User: The target is momilactone A synthase.

Target sequence: MSKSRLEGKVALVTGAASGIGEETVRLFAANGAFVVAADVQDGLGQQVVQSIGSEKVTYHHCDVRDEKQVEATVNYTLEKYGKLDILFSNAGIIGKDAAKYFEY

Starting nanobody, numbered sequentially along the chain: EVQLVESGGGTVQPGGSLRLSCEVSGTISRIIMAGWDRQAPGKQRELVATIVNDNNRNYADSVKGRFAISRDKDKNTVYLEMNNLKPEDTAVYYCDVVAVLKGDNRLEHSWGQGTQVTVSS

In silico complex, binder last:
Amino acid sequence: MSKSRLEGKVALVTGAASGIGEETVRLFAANGAFVVAADVQDGLGQQVVQSIGSEKVTYHHCDVRDEKQVEATVNYTLEKYGKLDILFSNAGIIGKDAAKYFEY
Amino acid sequence: EVQLVESGGGTVQPGGSLRLSCEVSGTISRIIMAGWDRQAPGKQRELVATIVNDNNRNYADSVKGRFAISRDKDKNTVYLEMNNLKPEDTAVYYCDVVAVLKGDNRLEHSWGQGTQVTVSS
Repeated sequence: MSKSRLEGKVALVTGAASGIGEETVRLFAANGAFVVAADVQDGLGQQVVQSIGSEKVTYHHCDVRDEKQVEATVNYTLEKYGKLDILFSNAGIIGKDAAKYFEY
Repeated sequence: EVQLVESGGGTVQPGGSLRLSCEVSGTISRIIMAGWDRQAPGKQRELVATIVNDNNRNYADSVKGRFAISRDKDKNTVYLEMNNLKPEDTAVYYCDVVAVLKGDNRLEHSWGQGTQVTVSS
């Protein structure tokens, strides 16, 4: 992938504090995206932000099973960056009402 | 360890259609991101289309409405459907993929060798 493939795009990644989610945050940021890293593991999520740089990545606590938290995370993303281009779900969606934010 | 093979290129008249395929082989568990770039003779390589996961698609302005990127999860294959082709679409088209390697959760970026598309009147 060229570094510019996602240039200027805004991504929300769930399950972002570890594993494939963390690596996806790194990939998207390296390709020019601004990324909201969403997870419940606050300490690990903040470490991901610190390792990449807070200009490209921010952390937001989000339990994806809770529709109110998903809505809050989407609203945070829209307020901070003005848009949401990419929603990367790292795990299956449990609540049906939350699914509208993950089937992009 | 991840291999990409493009196919589906060829020569077509203006207004015609082609479907490019990018077959991904190797020990992968999932494709995170895939795309198509192109390079015409004497020109810089340009980004054509990107798909993130299997649902988030982005296109260069010059191909919006004419090209469609998609995936077949069962075959680990990425497609580029090209419609209403124009002479300026003539280029070598390259597929690239970022995939998760089976067993170690690492991402690997791989490139294809390219397939020629020629649009001539």

All structures and binding effects discussed here are predicted by computation, not measured in a laboratory. What does p.Ile32Leu/p.Thr50Val/p.Asn53Tyr do to the nanobody?

Expert: Ile32 in CDR1 and Asn53 in CDR2 lie against target Phe88, while Thr50 in CDR2 hydrogen-bonds to target Arg5. The mutant is predicted to bind more weakly. Leu32 and Tyr53 keep the Phe88 contact, and Leu32 also reaches target Phe28. Val50 has no hydroxyl to bond with Arg5, and the backbone bond from binder Ala49 to that arginine disappears too. These losses may matter, but the three mutations are not separated here.

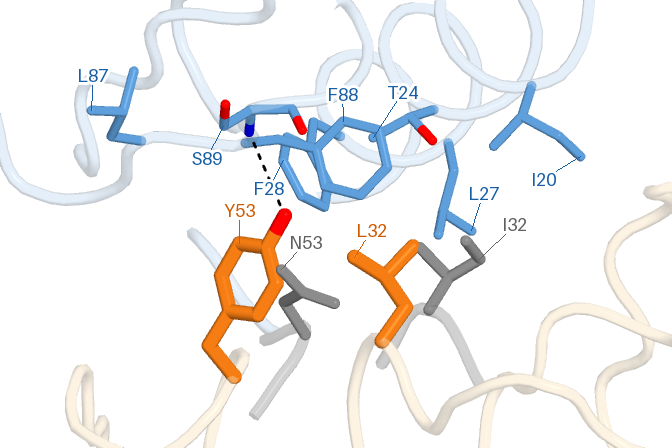
The sites of p.Ile32Leu and p.Asn53Tyr near target Phe28 and Phe88, with old side chains gray, new ones orange and target residues blue. These views use one predicted model apiece and draw its polar contacts as dashes; some don't hold up in repeat predictions, and the text doesn't count them.

User: What about p.Gly35Asp?

Expert: Gly35 in CDR1 only grazes target Arg5. The mutation is computed to be unfavorable. Asp35 forms a salt bridge with Arg5, but binder Ala49 and Thr50 lose their hydrogen bonds to it. The added side chain probably disturbs an already well-satisfied arginine.

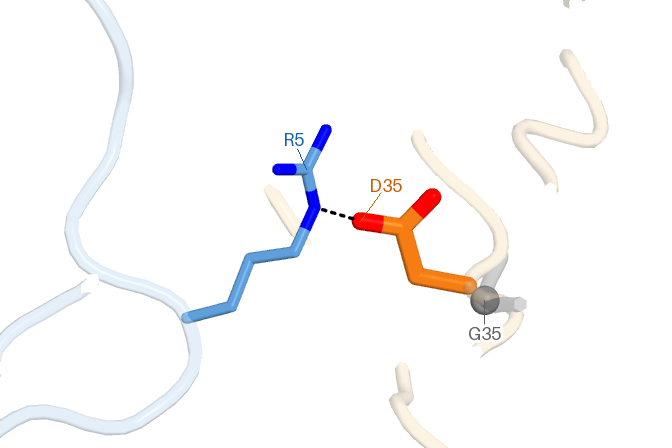
The site of p.Gly35Asp with target Arg5.

User: How does p.Asp96Asn fare?

Expert: Asp96 in CDR3 makes a salt bridge with target Arg5. This mutant is expected to be a weaker binder. Asn96 has no lasting target contact, and the nanobody docks differently. Since asparagine is similar in size but neutral, the negative charge probably helps anchor the complex.

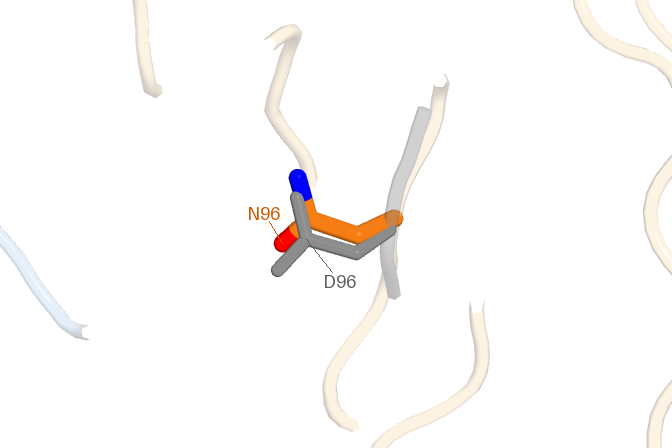
The site of p.Asp96Asn, with the old binder superimposed on the new pose.

User: And p.Val98Thr?

Expert: Val98 in CDR3 rests on Leu27, in a target helix. The mutation is predicted to improve binding, so it enters the parent sequence. Thr98 keeps that contact with a similar branched shape, and binder Asn105 now touches target Gly19. The contacts do not show why the hydroxyl helps.

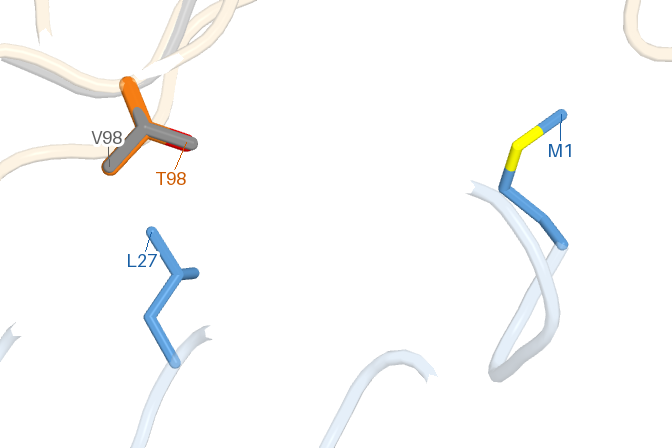
The site of p.Val98Thr with target Met1 and Leu27.

User: What happens with p.Ile32Leu alone?

Expert: Ile32 sits against Phe88, on a target strand. The mutant is predicted to bind more weakly than the parent sequence. Leu32 again touches both Phe28 and Phe88, but binder Arg30 loses its contact with Phe88. Moving the side-chain branch may spoil the local fit, which could also partly explain the first mutant.

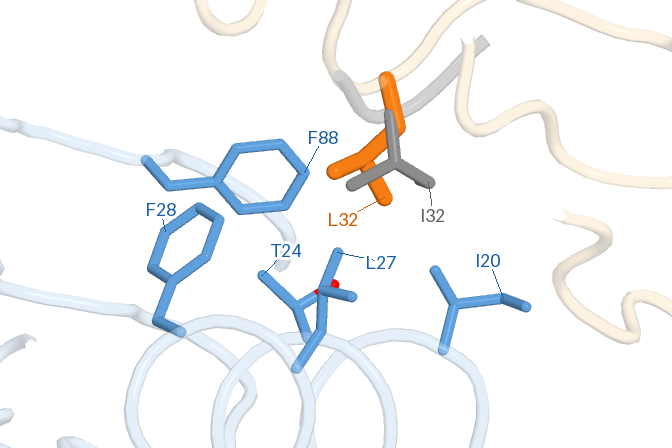
The site of p.Ile32Leu with target Leu27, Phe28 and Phe88.

User: What about p.Arg30His/p.Asn55Pro/p.Val100Thr?

Expert: Arg30 in CDR1 leans on target Phe88, Asn55 in CDR2 has no stable contact in this parent sequence, and Val100 in CDR3 meets target Ile20. Together the mutations are predicted to impair binding. His30 loses Phe88, Pro55 makes no lasting contact, and Thr100 stays on Ile20. The lost packing, a proline-constrained loop or a polar group beside Ile20 could each contribute.

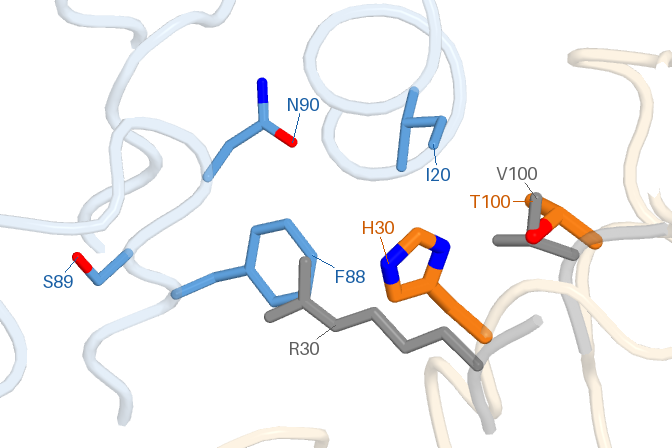
The sites of p.Arg30His and p.Val100Thr with target Ile20 and Phe88.

User: How does p.Gly35Lys/p.Asn55Phe/p.Thr98Asn compare?

Expert: Gly35 brushes target Arg5, Asn55 holds no steady contact, and Thr98 rests on target Leu27. The mutant is expected to be a much weaker binder. In a different pose, Lys35 hydrogen-bonds to target Tyr104 and the Asp85 backbone, Asn98 moves to target Leu87, and Phe55 finds no partner. The new bonds seem a poor substitute for the original arrangement.

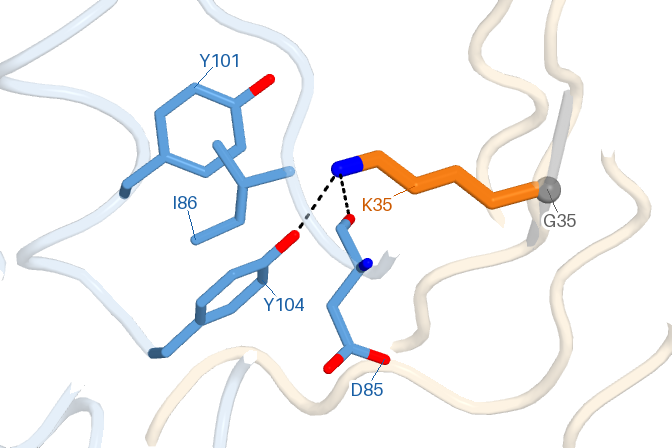
The site of p.Gly35Lys with target Asp85 and Tyr104, with the old binder overlaid on the new pose.

User: And p.Gly35Lys by itself?

Expert: With Gly35, there is only the faint contact with target Arg5. Lysine here is computed to be strongly unfavorable. The pose changes again, with Lys35 bonding to the target Asp85 backbone, so this mutation could suffice to explain the preceding mutant. Both charges fare poorly here, which suggests a lack of room, and lysine may also repel Arg5.

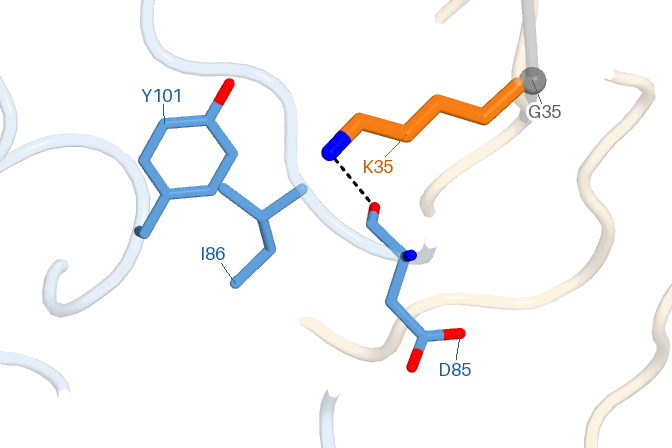
The site of p.Gly35Lys with target Asp85, Ile86 and Tyr101, with the old binder overlaid on the new pose.

User: What does p.Asn58Asp do?

Expert: Asn58 in CDR2 lies against Lys9, in a target loop. The mutant is predicted to bind more tightly and becomes the parent sequence, retaining Thr98. Asp58 keeps the contact and adds a salt bridge with Lys9. The likely advantage is a complementary charge with almost no added bulk.

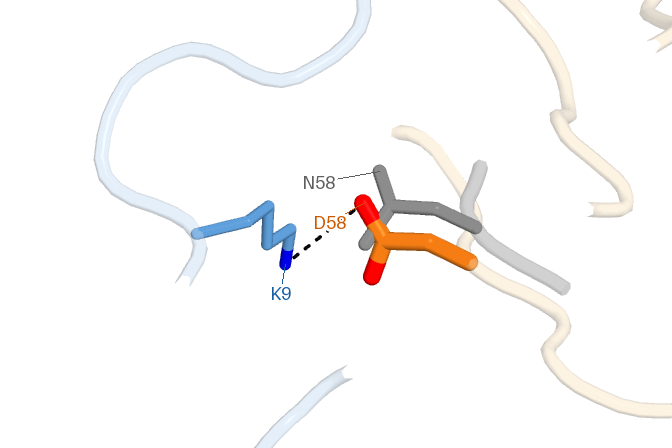
The site of p.Asn58Asp with target Lys9.

User: What about p.Asn56Thr?

Expert: Asn56 in CDR2 hydrogen-bonds to the target Asp85 backbone and touches target Ile86. Predicted binding is essentially unchanged, and the parent sequence keeps Asn56. Thr56 retains the Ile86 contact without the hydrogen bond, so either small polar residue appears to fit.

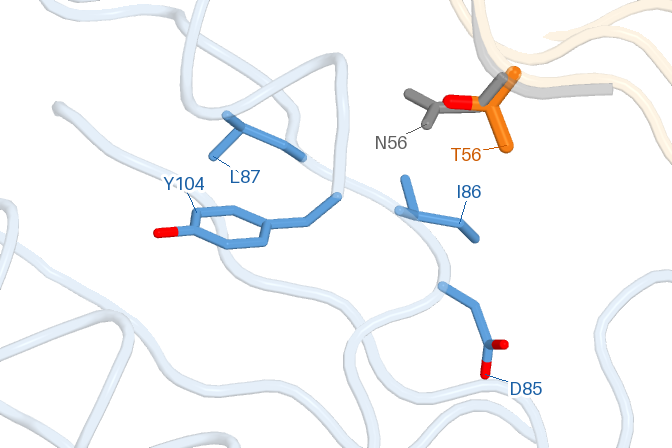
The site of p.Asn56Thr with target Asp85 and Ile86.

User: How does p.Asn55Gly/p.Asn105Gly/p.Glu108Lys fare?

Expert: Asn105 in CDR3 contacts target Gly19 and Ile20, whereas Asn55 and the CDR3 residue Glu108 have no regular partner. The combination is predicted to impair binding. Gly105 only skims Ile20, and Gly55 and Lys108 remain unengaged. Lost packing is plausible, though looser loops or the charge reversal could also matter.

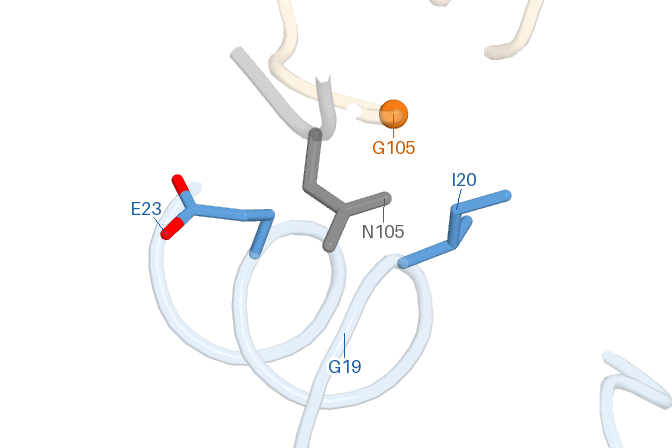
The site of p.Asn105Gly with target Gly19, Ile20 and Glu23.

User: And p.Arg30Gly/p.Asn56Thr/p.Asp58Asn?

Expert: On the target, Arg30 contacts Phe88, Asn56 meets Asp85 and Ile86, and Asp58 pairs with Lys9. This mutant is predicted to bind far more weakly. The pose shifts, Gly30 loses Phe88, and Asn58 trades the salt bridge for a bond to the target Arg5 backbone. Thr56 keeps both contacts and is neutral alone, so suspicion falls on the other two mutations, one of which undoes an earlier gain.

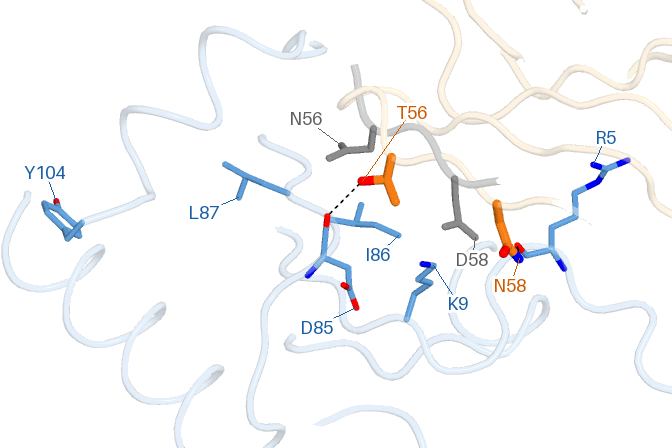
The sites of p.Asn56Thr and p.Asp58Asn with target Arg5, Lys9, Asp85 and Ile86.

User: What happens with p.Ala34Asn/p.Gly35Ala/p.Asn55Arg?

Expert: Ala34 and Gly35 in CDR1 just brush target Arg5, and Asn55 has no settled contact. The set is computed to be highly unfavorable. Asn34 makes no lasting contact, Ala35 presses on Arg5, and Arg55 reaches target Phe102 and Glu103. Meanwhile, binder Met33, Leu47 and Ala49 lose contacts with target Leu27, Lys3 and Arg5, respectively. Crowding at position 35 would fit the earlier mutants, but is not isolated here.

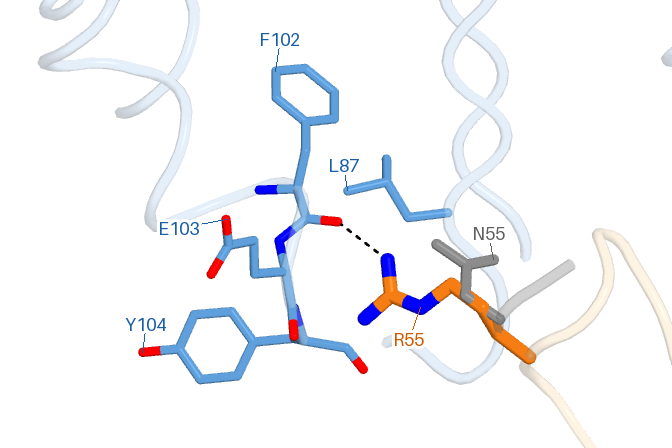
The site of p.Asn55Arg with target Phe102, Glu103 and Tyr104.

User: What about p.Gly35Ser/p.Val52Gly/p.Asn56Phe?

Expert: Gly35 sits by target Arg5, Val52 in CDR2 nestles against target Phe28 and Ile86, and Asn56 contacts target Asp85 and Ile86. A much weaker binder is expected. In a shifted pose, Ser35 hydrogen-bonds to Arg5 while binder Ala49 and Thr50 lose their bonds to it. Gly52 gives up its hydrophobic contacts, and Phe56 spreads over target Leu6, Lys9, Asp85 and Ile86. That broader contact apparently cannot offset the disruption.

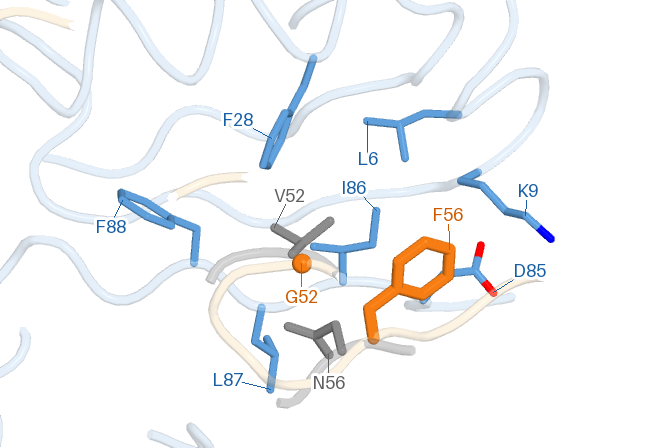
The sites of p.Val52Gly and p.Asn56Phe with target Leu6, Lys9, Phe28 and Ile86.

User: How does p.Met33Tyr compare?

Expert: Met33 in CDR1 fits among target Arg5, Leu6 and Leu27. The mutation is predicted to impair binding severely. No reliable pose emerges, so the contacts of Tyr33 are unknown. A rigid ring may be too broad for a space that flexible methionine can fill.

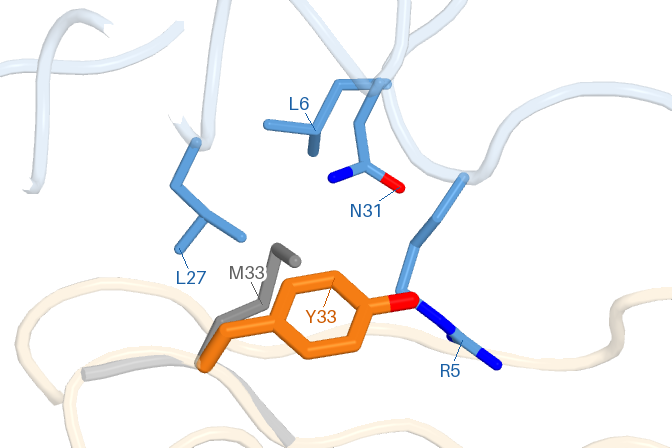
The site of p.Met33Tyr with target Arg5, Leu6 and Leu27, with the mutant superimposed on the earlier pose.

User: And p.Arg30Tyr/p.Asn53Glu/p.Asn56Thr?

Expert: Arg30 and Asn53 both touch target Phe88, and Asn56 contacts target Asp85 and Ile86. The mutant is predicted to bind more tightly and becomes the parent sequence. Tyr30 and Glu53 stay on Phe88, while Thr56 touches Ile86 and bonds to the Asp85 backbone. Binder Asp54 now lies against target Ile86 and Leu87, hydrogen-bonding to the Leu87 backbone. Aromatic packing by Tyr30 or a better-seated CDR2 may help, though no single mutation can be credited.

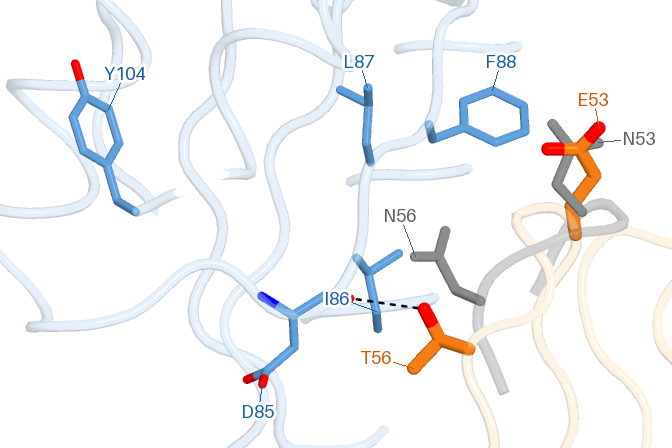
The sites of p.Asn53Glu and p.Asn56Thr with target Asp85, Ile86, Leu87 and Phe88.

User: Which design is best overall, and what does this target want?

Expert: The best carries p.Arg30Tyr/p.Asn53Glu/p.Asn56Thr/p.Asn58Asp/p.Val98Thr. It is predicted to bind far more tightly than the starting nanobody, with a confidently modelled interface.

Final sequence: EVQLVESGGGTVQPGGSLRLSCEVSGTISYIIMAGWDRQAPGKQRELVATIVEDNTRDYADSVKGRFAISRDKDKNTVYLEMNNLKPEDTAVYYCDVTAVLKGDNRLEHSWGQGTQVTVSS

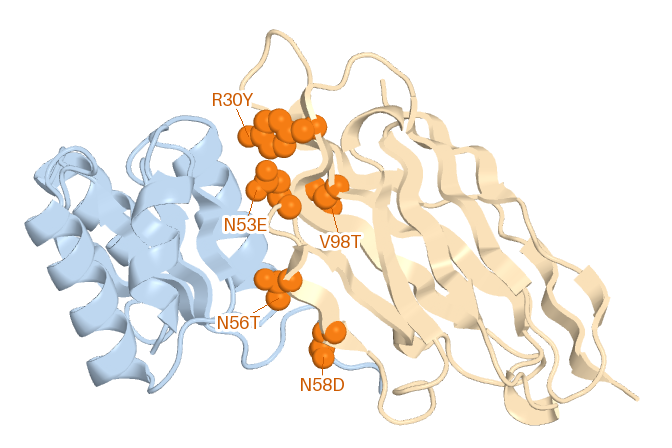
The final complex, with the target pale blue, the binder pale orange and side chains that differ from the start as orange spheres.

The predictions favor acidic partners for two basic target residues. Arg5 is held by salt bridges from binder Asp37, in the framework, and Asp96, and by hydrogen bonds from binder Ala49 and Thr50. Target Lys9 pairs with binder Asp58.

The hydrophobic surface appears to need well-fitted side chains: binder Met33 against target Leu6 and Leu27, Thr98 against Leu27, Val52 against Phe28 and Ile86, and Tyr30 and Ile32 against Phe88. Binder Val100 and Asn105 cover target Ile20, while the small polar Asp54 and Thr56 bond to the target backbone at Leu87 and Asp85.

The predictions argue for keeping binder Gly35 and against leucine at binder position 32, tyrosine at 33 or a neutral amide at 58 or 96. An added contact, even a salt bridge, tends not to pay when it displaces the existing bonds around target Arg5.